A glutamate on a helix, with a valine just before it and more acidic residues close by, was the most distinctive residue of the site studied here. It belongs to a DUF4160 domain-containing protein from Cyanophyceae, and the sequence shown may be only one domain of that protein. The binder was a nanobody. Every structure and every judgement about binding below was computed, and none was measured.

Target sequence: MPTILYIRGWRLFFYSNEGTEPIHIHAQKAEKDCKYWLNVASYEIQEAYSYNMSGKDTREVRKIILQNFDDIVEEWERVFGGQ

Starting nanobody: QVQLVESGGGSVQAGGSLRLSCAASGNISRILFMGWFRQAPGKEREGVAALLTRWGITYYADSVKGRFTVSLDNAKNTVYLQMNSLKPEDTALYYCAATTKFRRNLALDPDFYKYWGQGTQVTVSA

Folding the sequences together gives this model.
Amino acid sequence: MPTILYIRGWRLFFYSNEGTEPIHIHAQKAEKDCKYWLNVASYEIQEAYSYNMSGKDTREVRKIILQNFDDIVEEWERVFGGQ
Amino acid sequence: QVQLVESGGGSVQAGGSLRLSCAASGNISRILFMGWFRQAPGKEREGVAALLTRWGITYYADSVKGRFTVSLDNAKNTVYLQMNSLKPEDTALYYCAATTKFRRNLALDPDFYKYWGQGTQVTVSA
Repeated sequence: MPTILYIRGWRLFFYSNEGTEPIHIHAQKAEKDCKYWLNVASYEIQEAYSYNMSGKDTREVRKIILQNFDDIVEEWERVFGGQ
Repeated sequence: QVQLVESGGGSVQAGGSLRLSCAASGNISRILFMGWFRQAPGKEREGVAALLTRWGITYYADSVKGRFTVSLDNAKNTVYLQMNSLKPEDTALYYCAATTKFRRNLALDPDFYKYWGQGTQVTVSA
């Protein structure tokens, strides 16, 4: 599961076996862990789950995901969309 | 490699309609945008309409909104441009283009697109 982005201590990545799920991104920083669904049509994200995250952590990771939304979509399609 | 072949160009009087087609072949499974571009003599190539292939989201230049419609037939891997209420200013060589990149704010930017067809001429007489 290679890192797609590493920003401000957050590692953003996909698991290689989740390509049949709706488009999403995992983010980890130390013991902090979360997953977000991406809605490409609306340019919105929805939390799937989080662990060990403060309100500040959540605001930071959401900002990072949204700022990099297009890169995340492109990489998802590069890895999984050819099937 | 992706090949794009346009058809449907021709001559029409102002107010008329034309439908352009762009058949895509080759390694097309990774294409994320397909678009239509045009170039009039002495002018730079400009974006006309584009479509996100997986989500059906469309983009139009202001000059063609309400008159042109882009659509995709997934079964035929063919993108269409329906051009209604044509004006002499629409006279140009029209190109189909495709890209595997994703940048929504660049949908009508010709530099964003990697694969190009040969072009089909549209001529609108007054």

Numbering ran sequentially along each chain as shown. The glutamate was target Glu74. Its helix also presented Phe69, Asp70, Asp71, Val73, Glu77 and Arg78, while target Val40 and Ala41 lay on a neighbouring helix and Tyr43 on a strand. In the starting model, the nanobody's CDR3 met the acidic stretch through Phe102, Arg103 and Arg104. Its CDR2 placed Arg54 and Trp55 against Glu77, with Trp55 also on Val40 and Ile57 on Ala41. From CDR1, Leu32 lay against Glu77 and Arg30 reached Arg78. Each variant below was compared with the working design, the best found up to that point.

## Arg103 to Glu

The first substitution changed Arg103 in CDR3, which formed salt bridges with target Asp71 and Glu74. The variant was predicted to impair binding severely, and the starting nanobody remained the working design. The model no longer settled on a reliable placement, so no new contacts could be read. Putting a negative charge beside two acids probably replaced attraction with repulsion.

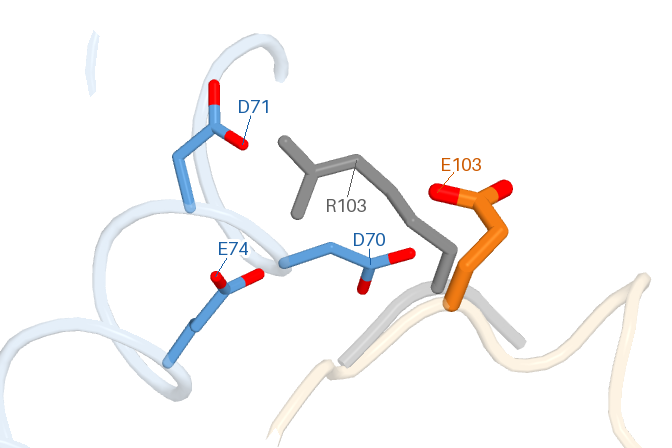
Close-up of Arg103 to Glu near target Asp70, Asp71 and Glu74, with the old side chain in gray, the new one in orange and the target's residues in blue. Only one of the repeated predictions is pictured each time, with dashes for its possible hydrogen bonds; the text follows the consensus of the predictions, so the two can differ.

## Arg54 to Tyr with Phe102 to Tyr

Arg54, in CDR2, packed on target Glu77 and formed a salt bridge with it. Phe102, in CDR3, packed on Val40, Asp70, Val73 and Glu74, while its backbone hydrogen-bonded to Glu74. Together, the two substitutions were predicted to be highly damaging, and the working design stood. Neither new tyrosine had a dependable position. Loss of the charge facing Glu77 may have contributed, but the pair did not show which change mattered more.

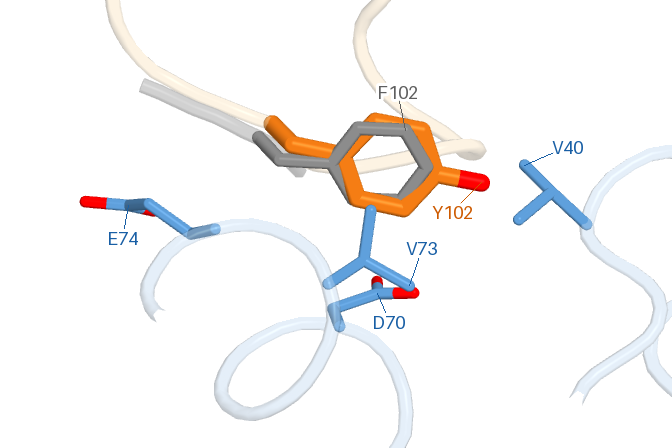
Close-up of Phe102 to Tyr near target Val40, Asp70, Val73 and Glu74.

## Trp55 to Ser with Arg103 to Leu

Trp55, in CDR2, packed on target Val40 and Glu77; Arg103 held its salt bridges with Asp71 and Glu74. This variant fell far behind in the prediction and was not carried forward. Again the model gave no trustworthy interface. The double substitution removed a large aromatic surface and a positive charge at once, so either loss, or both, could have been responsible.

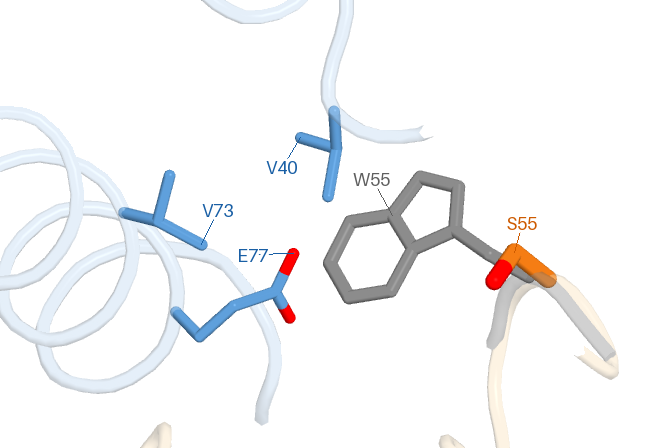
Close-up of Trp55 to Ser near target Val40, Val73 and Glu77, with the variant laid onto the earlier design's pose.

## Arg54 to Tyr with Phe102 to Arg

Here Arg54 again gave up its place beside target Glu77, and Phe102 its place over Val40, Asp70, Val73 and Glu74, this time to arginine. The outcome was a large predicted impairment of binding, leaving the working design as it was. No contacts could be assigned with confidence. An arginine might have suited the nearby acids, but it probably made a poor substitute for an aromatic ring against the two valines.

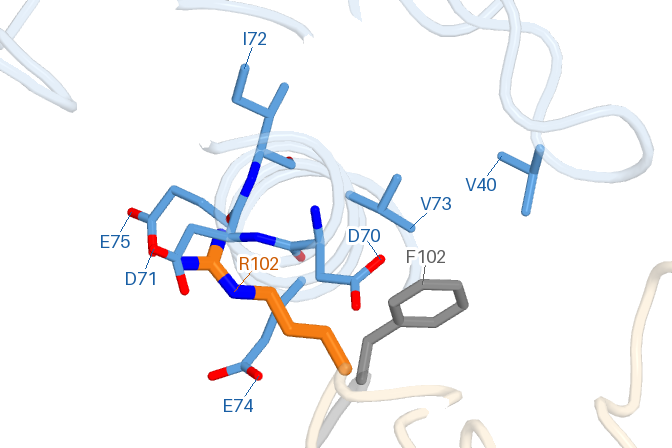
Close-up of Phe102 to Arg near target Val40, Asp70, Asp71, Val73 and Glu74, with the variant laid onto the earlier design's pose.

## Arg103 to Asn

This substitution exchanged Arg103, the salt-bridge partner of target Asp71 and Glu74, for a shorter, uncharged polar residue. It was predicted to impair binding, though less drastically than glutamate at the same position, and was set aside. Asn103 made only slight contact with Asp70. The likely reason was the loss of positive charge opposite the acids.

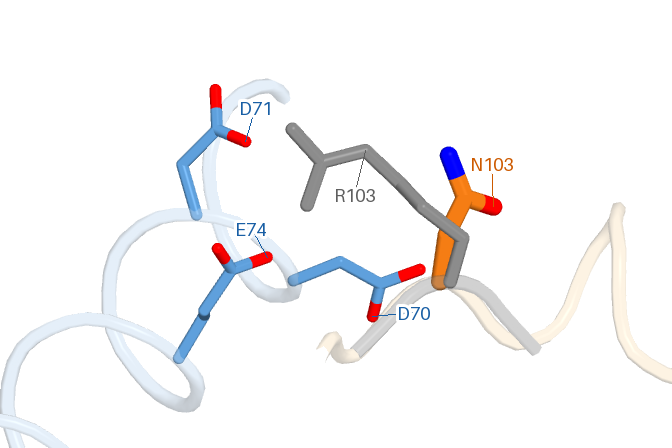
Close-up of Arg103 to Asn near target Asp70, Asp71 and Glu74.

## Trp55 to Leu

Trp55 packed on target Val40 and Glu77 before this substitution. The variant was predicted to be tolerated, ranking level with the working design, which was kept. Leu55 still packed on Val40 but no longer on Glu77, and binder Ile57 now reached Val40 as well. The retained hydrophobic contact may have offset the smaller side chain.

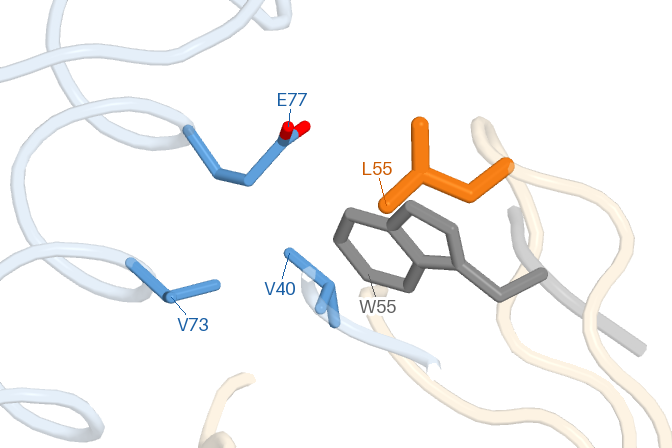
Close-up of Trp55 to Leu near target Val40, Val73 and Glu77.

## Ser29 to Pro with Arg30 to Ile

Both substitutions fell in CDR1. Ser29 only brushed target Gly81 and Gly82, whereas the Arg30 side chain packed on Arg78 and hydrogen-bonded to its backbone. In the prediction this pair made no clear difference, and the working design was retained. Pro29 had no lasting contact with the target, and Ile30 packed on Gly81 instead of Arg78. Since Arg30 and Arg78 carry like charges, losing their contact may have cost little.

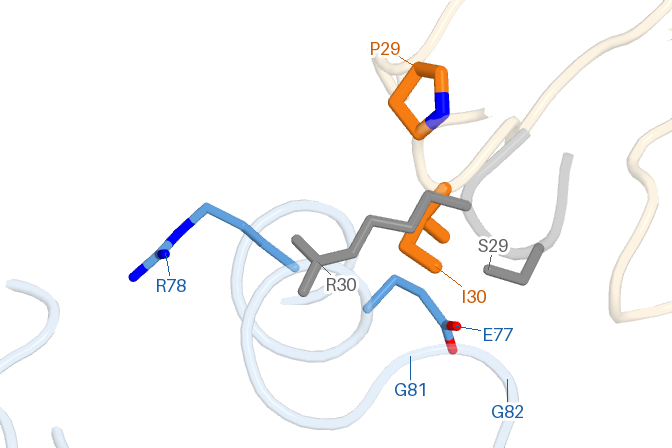
Close-up of Arg30 to Ile and Ser29 to Pro near target Glu77, Arg78, Gly81 and Gly82.

## Ile28 to Asn with Trp55 to Tyr

Ile28, in CDR1, had no steady contact with the target, while Trp55 packed on target Val40 and Glu77. The variant came out ahead in the prediction and became the new working design. Asn28 remained without a steady partner. Tyr55 kept both packing contacts and added a hydrogen bond to Glu77, and Ile57 gained contact with Val40. The tyrosine's polar hydroxyl offers a plausible reason, although a contribution from Asn28 could not be excluded.

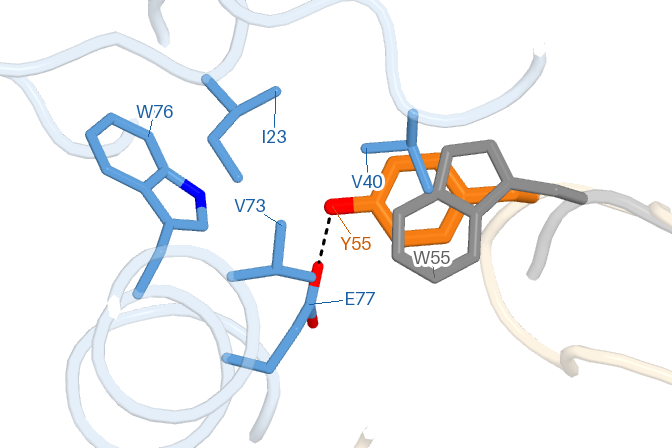
Close-up of Trp55 to Tyr near target Ile23, Val40, Val73, Trp76 and Glu77.

## Thr100 to Ser with Lys101 to Arg

These neighbouring CDR3 residues each touched target Glu74 only lightly. Their joint substitution was predicted to be tolerated, without a clear gain, so the working design did not change. Ser100 and Arg101 made the same light contacts with Glu74. Both changes were conservative, one preserving a hydroxyl and the other a positive charge, which fits the neutral outcome.

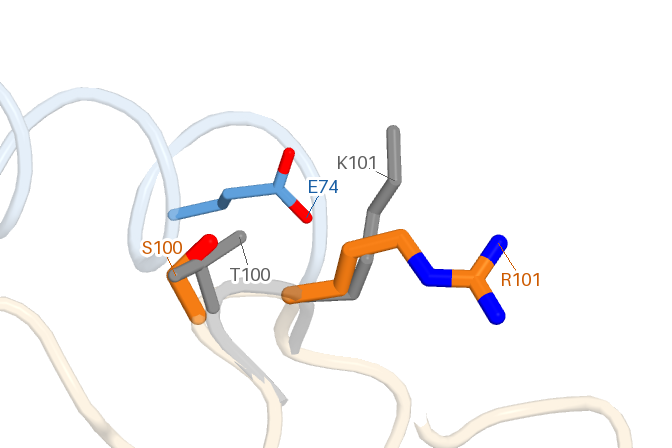
Close-up of Lys101 to Arg and Thr100 to Ser near target Glu74.

## Arg103 to Met

In the working design, Arg103 packed on target Asp70 and formed salt bridges with Asp71 and Glu74. Replacing it with methionine was predicted to be damaging, and the variant was dropped. Met103 made only slight contact with Asp70, and Ile57 lost its contact with Val40. Methionine is long and flexible but uncharged, so the result suggested that length alone could not replace the positive charge.

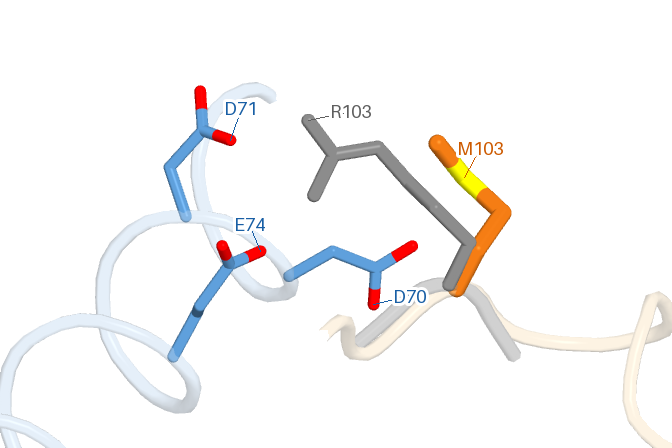
Close-up of Arg103 to Met near target Asp70, Asp71 and Glu74.

## Arg30 to Ser with Tyr55 to Trp

Arg30 packed on target Arg78, a residue of like charge, in this working design. Tyr55 packed on Val40 and Glu77 and hydrogen-bonded to Glu77. With both replaced, the variant came out behind in the prediction, and Arg30 and Tyr55 stayed. Ser30 had no steady contact. Trp55 packed on Val40, Val73 and Glu77, a broader surface, but without the hydrogen bond. That lost polar contact may have mattered, though the Arg30 change could also have contributed.

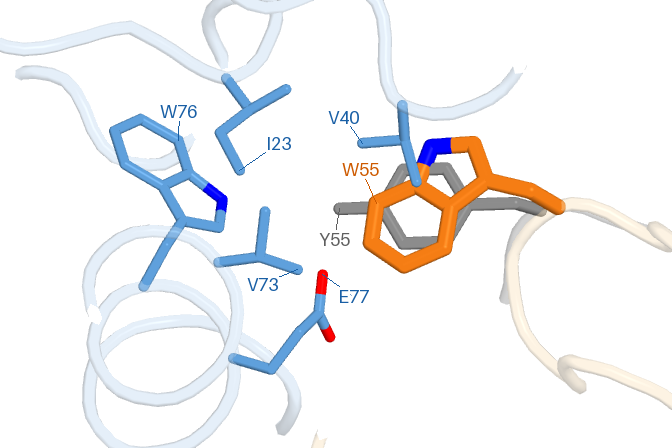
Close-up of Tyr55 to Trp near target Ile23, Val40, Val73, Trp76 and Glu77.

## Leu52 to Ile

Leu52, in CDR2, made only marginal contact with target Val40. Its substitution was predicted to improve binding, and Ile52 entered the working design. Yet Ile52 itself had no steady contact with the target. Elsewhere, Arg54 lost its packing on Gly81 and its hydrogen bond to that residue's backbone, and Tyr55 lost its packing on Glu77. The contacts therefore did not explain the gain.

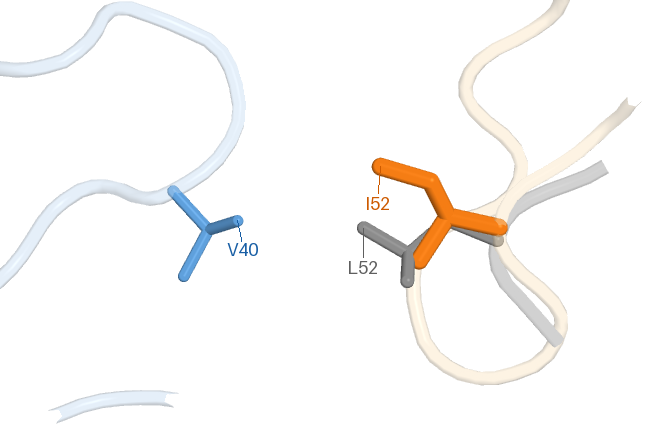
Close-up of Leu52 to Ile near target Val40.

## Thr100 to Ser

Made alone this time, the substitution again began from a threonine that barely met target Glu74. The prediction placed the variant level with the working design, which was kept. Ser100 touched Glu74 just as lightly, while neighbouring Lys101 lost its salt bridge with the same glutamate. Serine keeps threonine's hydroxyl and is only slightly smaller, in line with the small effect.

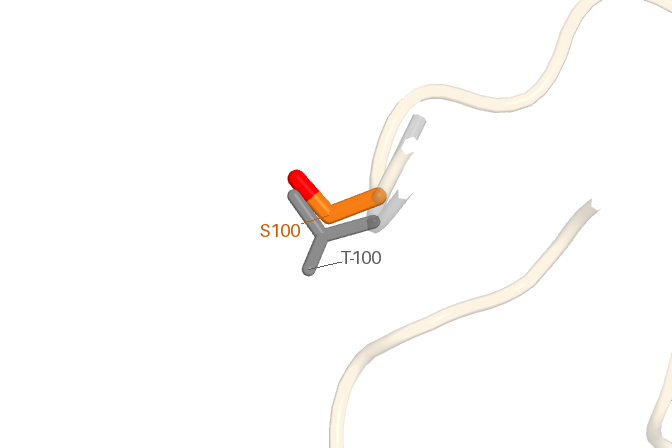
Close-up of Thr100 to Ser, with no target residue close enough to be drawn.

## Ile52 to Ala with Lys101 to Arg

Ile52 had no steady contact with the target, whereas Lys101 packed on target Glu74 and formed a salt bridge with it. Joined in one variant, the substitutions were predicted to be advantageous and were carried forward. Ala52 still touched nothing steadily, and Arg101 kept the packing on Glu74 but not the salt bridge. Arg54 regained its hydrogen bond to the backbone of Gly81, and Tyr55 packed on Val73 and Glu77. These contacts fit the gain, but the two changes could not be separated.

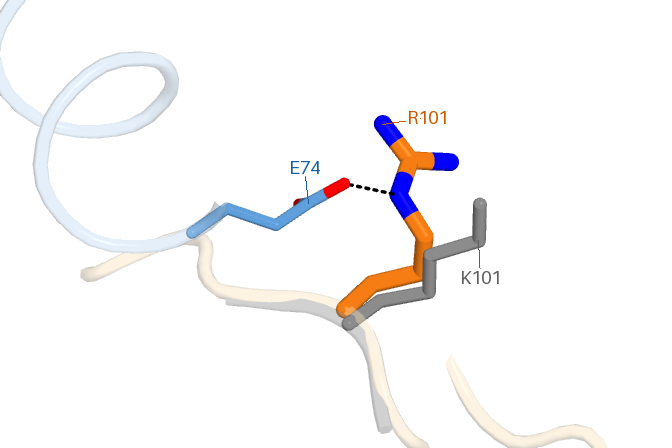
Close-up of Lys101 to Arg near target Glu74.

## Phe102 to Gln with Arg103 to Asn

Phe102 packed on target Val40, Asp70, Val73 and Glu74, with a backbone hydrogen bond to Glu74; Arg103 formed salt bridges with Asp71 and Glu74. Replacing both was predicted to be severely damaging, and neither change was kept. No reliable placement emerged. The pair gave up aromatic surface and positive charge together, a plausible reason for the large loss.

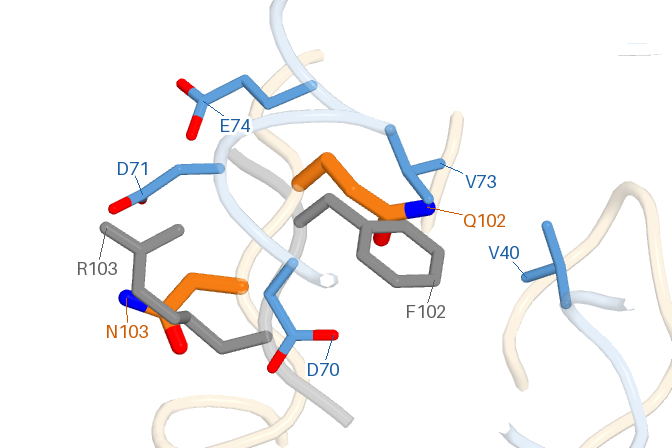
Close-up of Phe102 to Gln and Arg103 to Asn near target Val40, Asp70, Asp71, Val73 and Glu74.

## Arg30 to Trp with Tyr55 to Val

The Arg30 side chain packed on target Arg78 and hydrogen-bonded to its backbone. Tyr55 packed on Val40, Val73 and Glu77 and hydrogen-bonded to Glu77. This variant ranked far behind in the prediction, so the working design kept both residues. Trp30 still packed on Arg78, but Val55 made only a faint contact with Val40. Valine's small size and lack of a polar group probably left much of Tyr55's role unfilled.

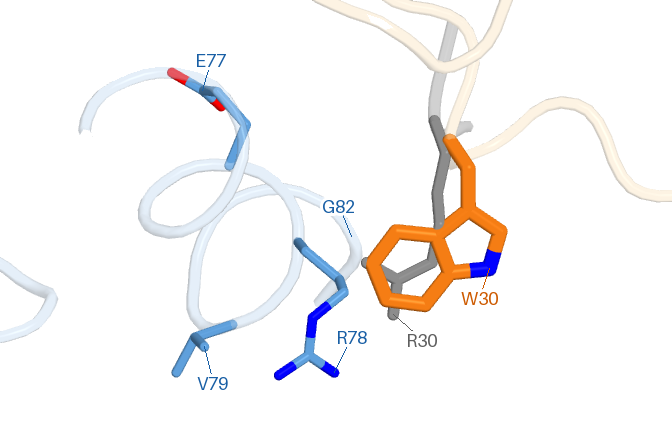
Close-up of Arg30 to Trp near target Glu77, Arg78, Val79 and Gly82.

## Leu32 to Gln with Tyr55 to Trp

Leu32, in CDR1, packed on target Glu77, and Tyr55 packed on Val40, Val73 and Glu77 with a hydrogen bond to Glu77. The combined substitutions were predicted to impair binding, and the working design was unchanged. Gln32 still packed on Glu77. Trp55 kept Tyr55's packing partners and added Ile23, but the hydrogen bond disappeared. As before, losing that polar contact may have outweighed the wider surface, although the part played by Gln32 remained unknown.

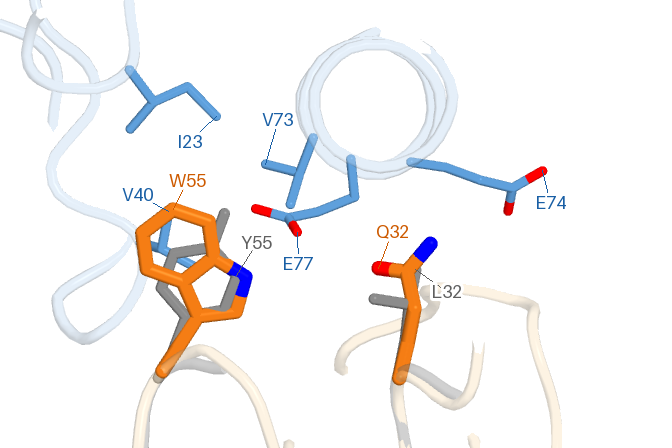
Close-up of Tyr55 to Trp and Leu32 to Gln near target Ile23, Val40, Val73, Glu74 and Glu77.

## Arg30 to Lys with Tyr55 to Leu

Arg30 again began with its contacts to target Arg78, and Tyr55 with its packing on Val40, Val73 and Glu77 and its hydrogen bond to Glu77. A large predicted loss of binding followed, and the variant was rejected. Lys30 had no steady contact, and Leu55 packed only on Val40. Arg103 gained packing on Asp70, evidently without compensating. Leucine could not supply tyrosine's polar contact, but the share owed to Lys30 was unclear.

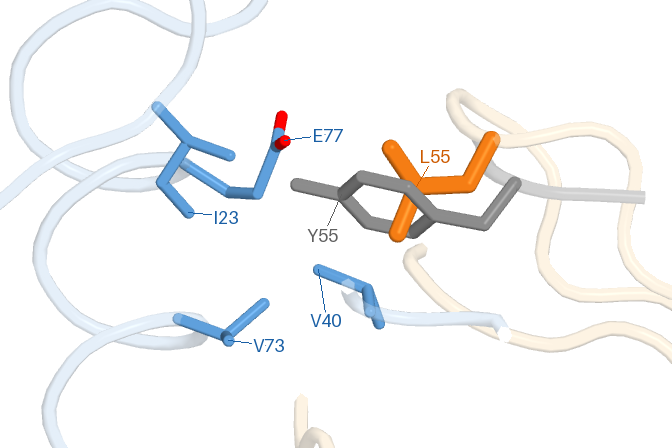
Close-up of Tyr55 to Leu near target Ile23, Val40, Val73 and Glu77.

## Phe102 to Lys

This substitution tested Phe102 alone, at its place over target Val40, Asp70, Val73 and Glu74 and with its backbone hydrogen bond to Glu74. The variant was predicted to be highly damaging, and Phe102 was retained. No dependable contacts remained to be read. Lysine's charge might have suited the acids, but it lacks the aromatic surface that faced the valines, a likely reason for the loss.

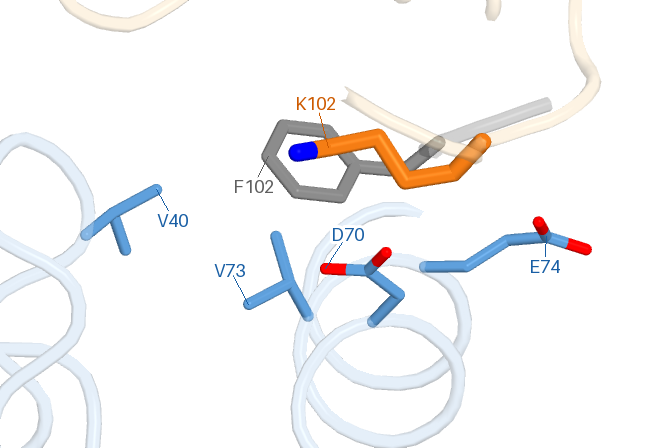
Close-up of Phe102 to Lys near target Val40, Asp70, Val73 and Glu74, with the variant laid onto the earlier design's pose.

## The resulting design

The best design overall was the one carrying Asn28, Ala52, Tyr55 and Arg101. It was predicted to be far better than the starting nanobody, with a confidently modelled interface.

Final nanobody: QVQLVESGGGSVQAGGSLRLSCAASGNNSRILFMGWFRQAPGKEREGVAALATRYGITYYADSVKGRFTVSLDNAKNTVYLQMNSLKPEDTALYYCAATTRFRRNLALDPDFYKYWGQGTQVTVSA

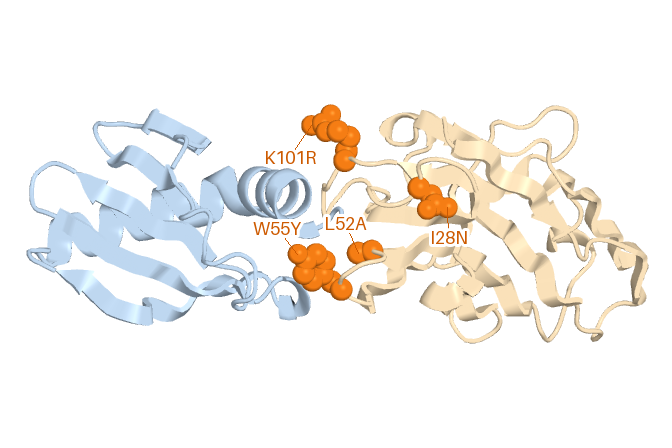
The whole final complex, with the target in pale blue, the binder in pale orange and the side chains that differ from the start as orange spheres.

## What this target asks of a binder

The predictions favored an aromatic, hydrophobic residue at binder position 102, against target Val40 and Val73. Lysine alone was highly damaging there, and tyrosine, arginine and glutamine each failed in combination with another change. Beside it, position 103 favored arginine, facing Asp71 and Glu74. Uncharged asparagine and methionine were each worse alone, and negatively charged glutamate was worse still.

At position 55, tyrosine appeared to suit the site best by combining packing on Val40 with a hydrogen bond to Glu77. Tryptophan and leucine ranked alike in the starting design, but every replacement of Tyr55 ranked lower. Because tyrosine's arrival and each of its replacements came with another change, that preference stays provisional.

Position 52 favored small size: isoleucine alone was an improvement over leucine, and alanine did better still alongside Arg101, for reasons the contacts did not settle. Position 100 accepted serine, and position 101 accepted arginine near Glu74.

The evidence was thinner elsewhere. Arg54 faced Glu77 with a suitable charge, but was replaced only together with Phe102. Arg30 was dispensable in one pairing, and its other losses coincided with changes at Tyr55. Leu32 was likewise never tested alone. Ile57, on Val40 and Ala41, and Arg104, paired with Asp70 and touching Tyr43, were never changed, so their importance was inferred from contacts only.

Overall, the predictions favored positive charge toward the helix's acids and aromatic surface over its valines. They counselled against negative charge at position 103, against giving up the aromatic ring at position 102, and against trading Tyr55's polar contact for bulk alone.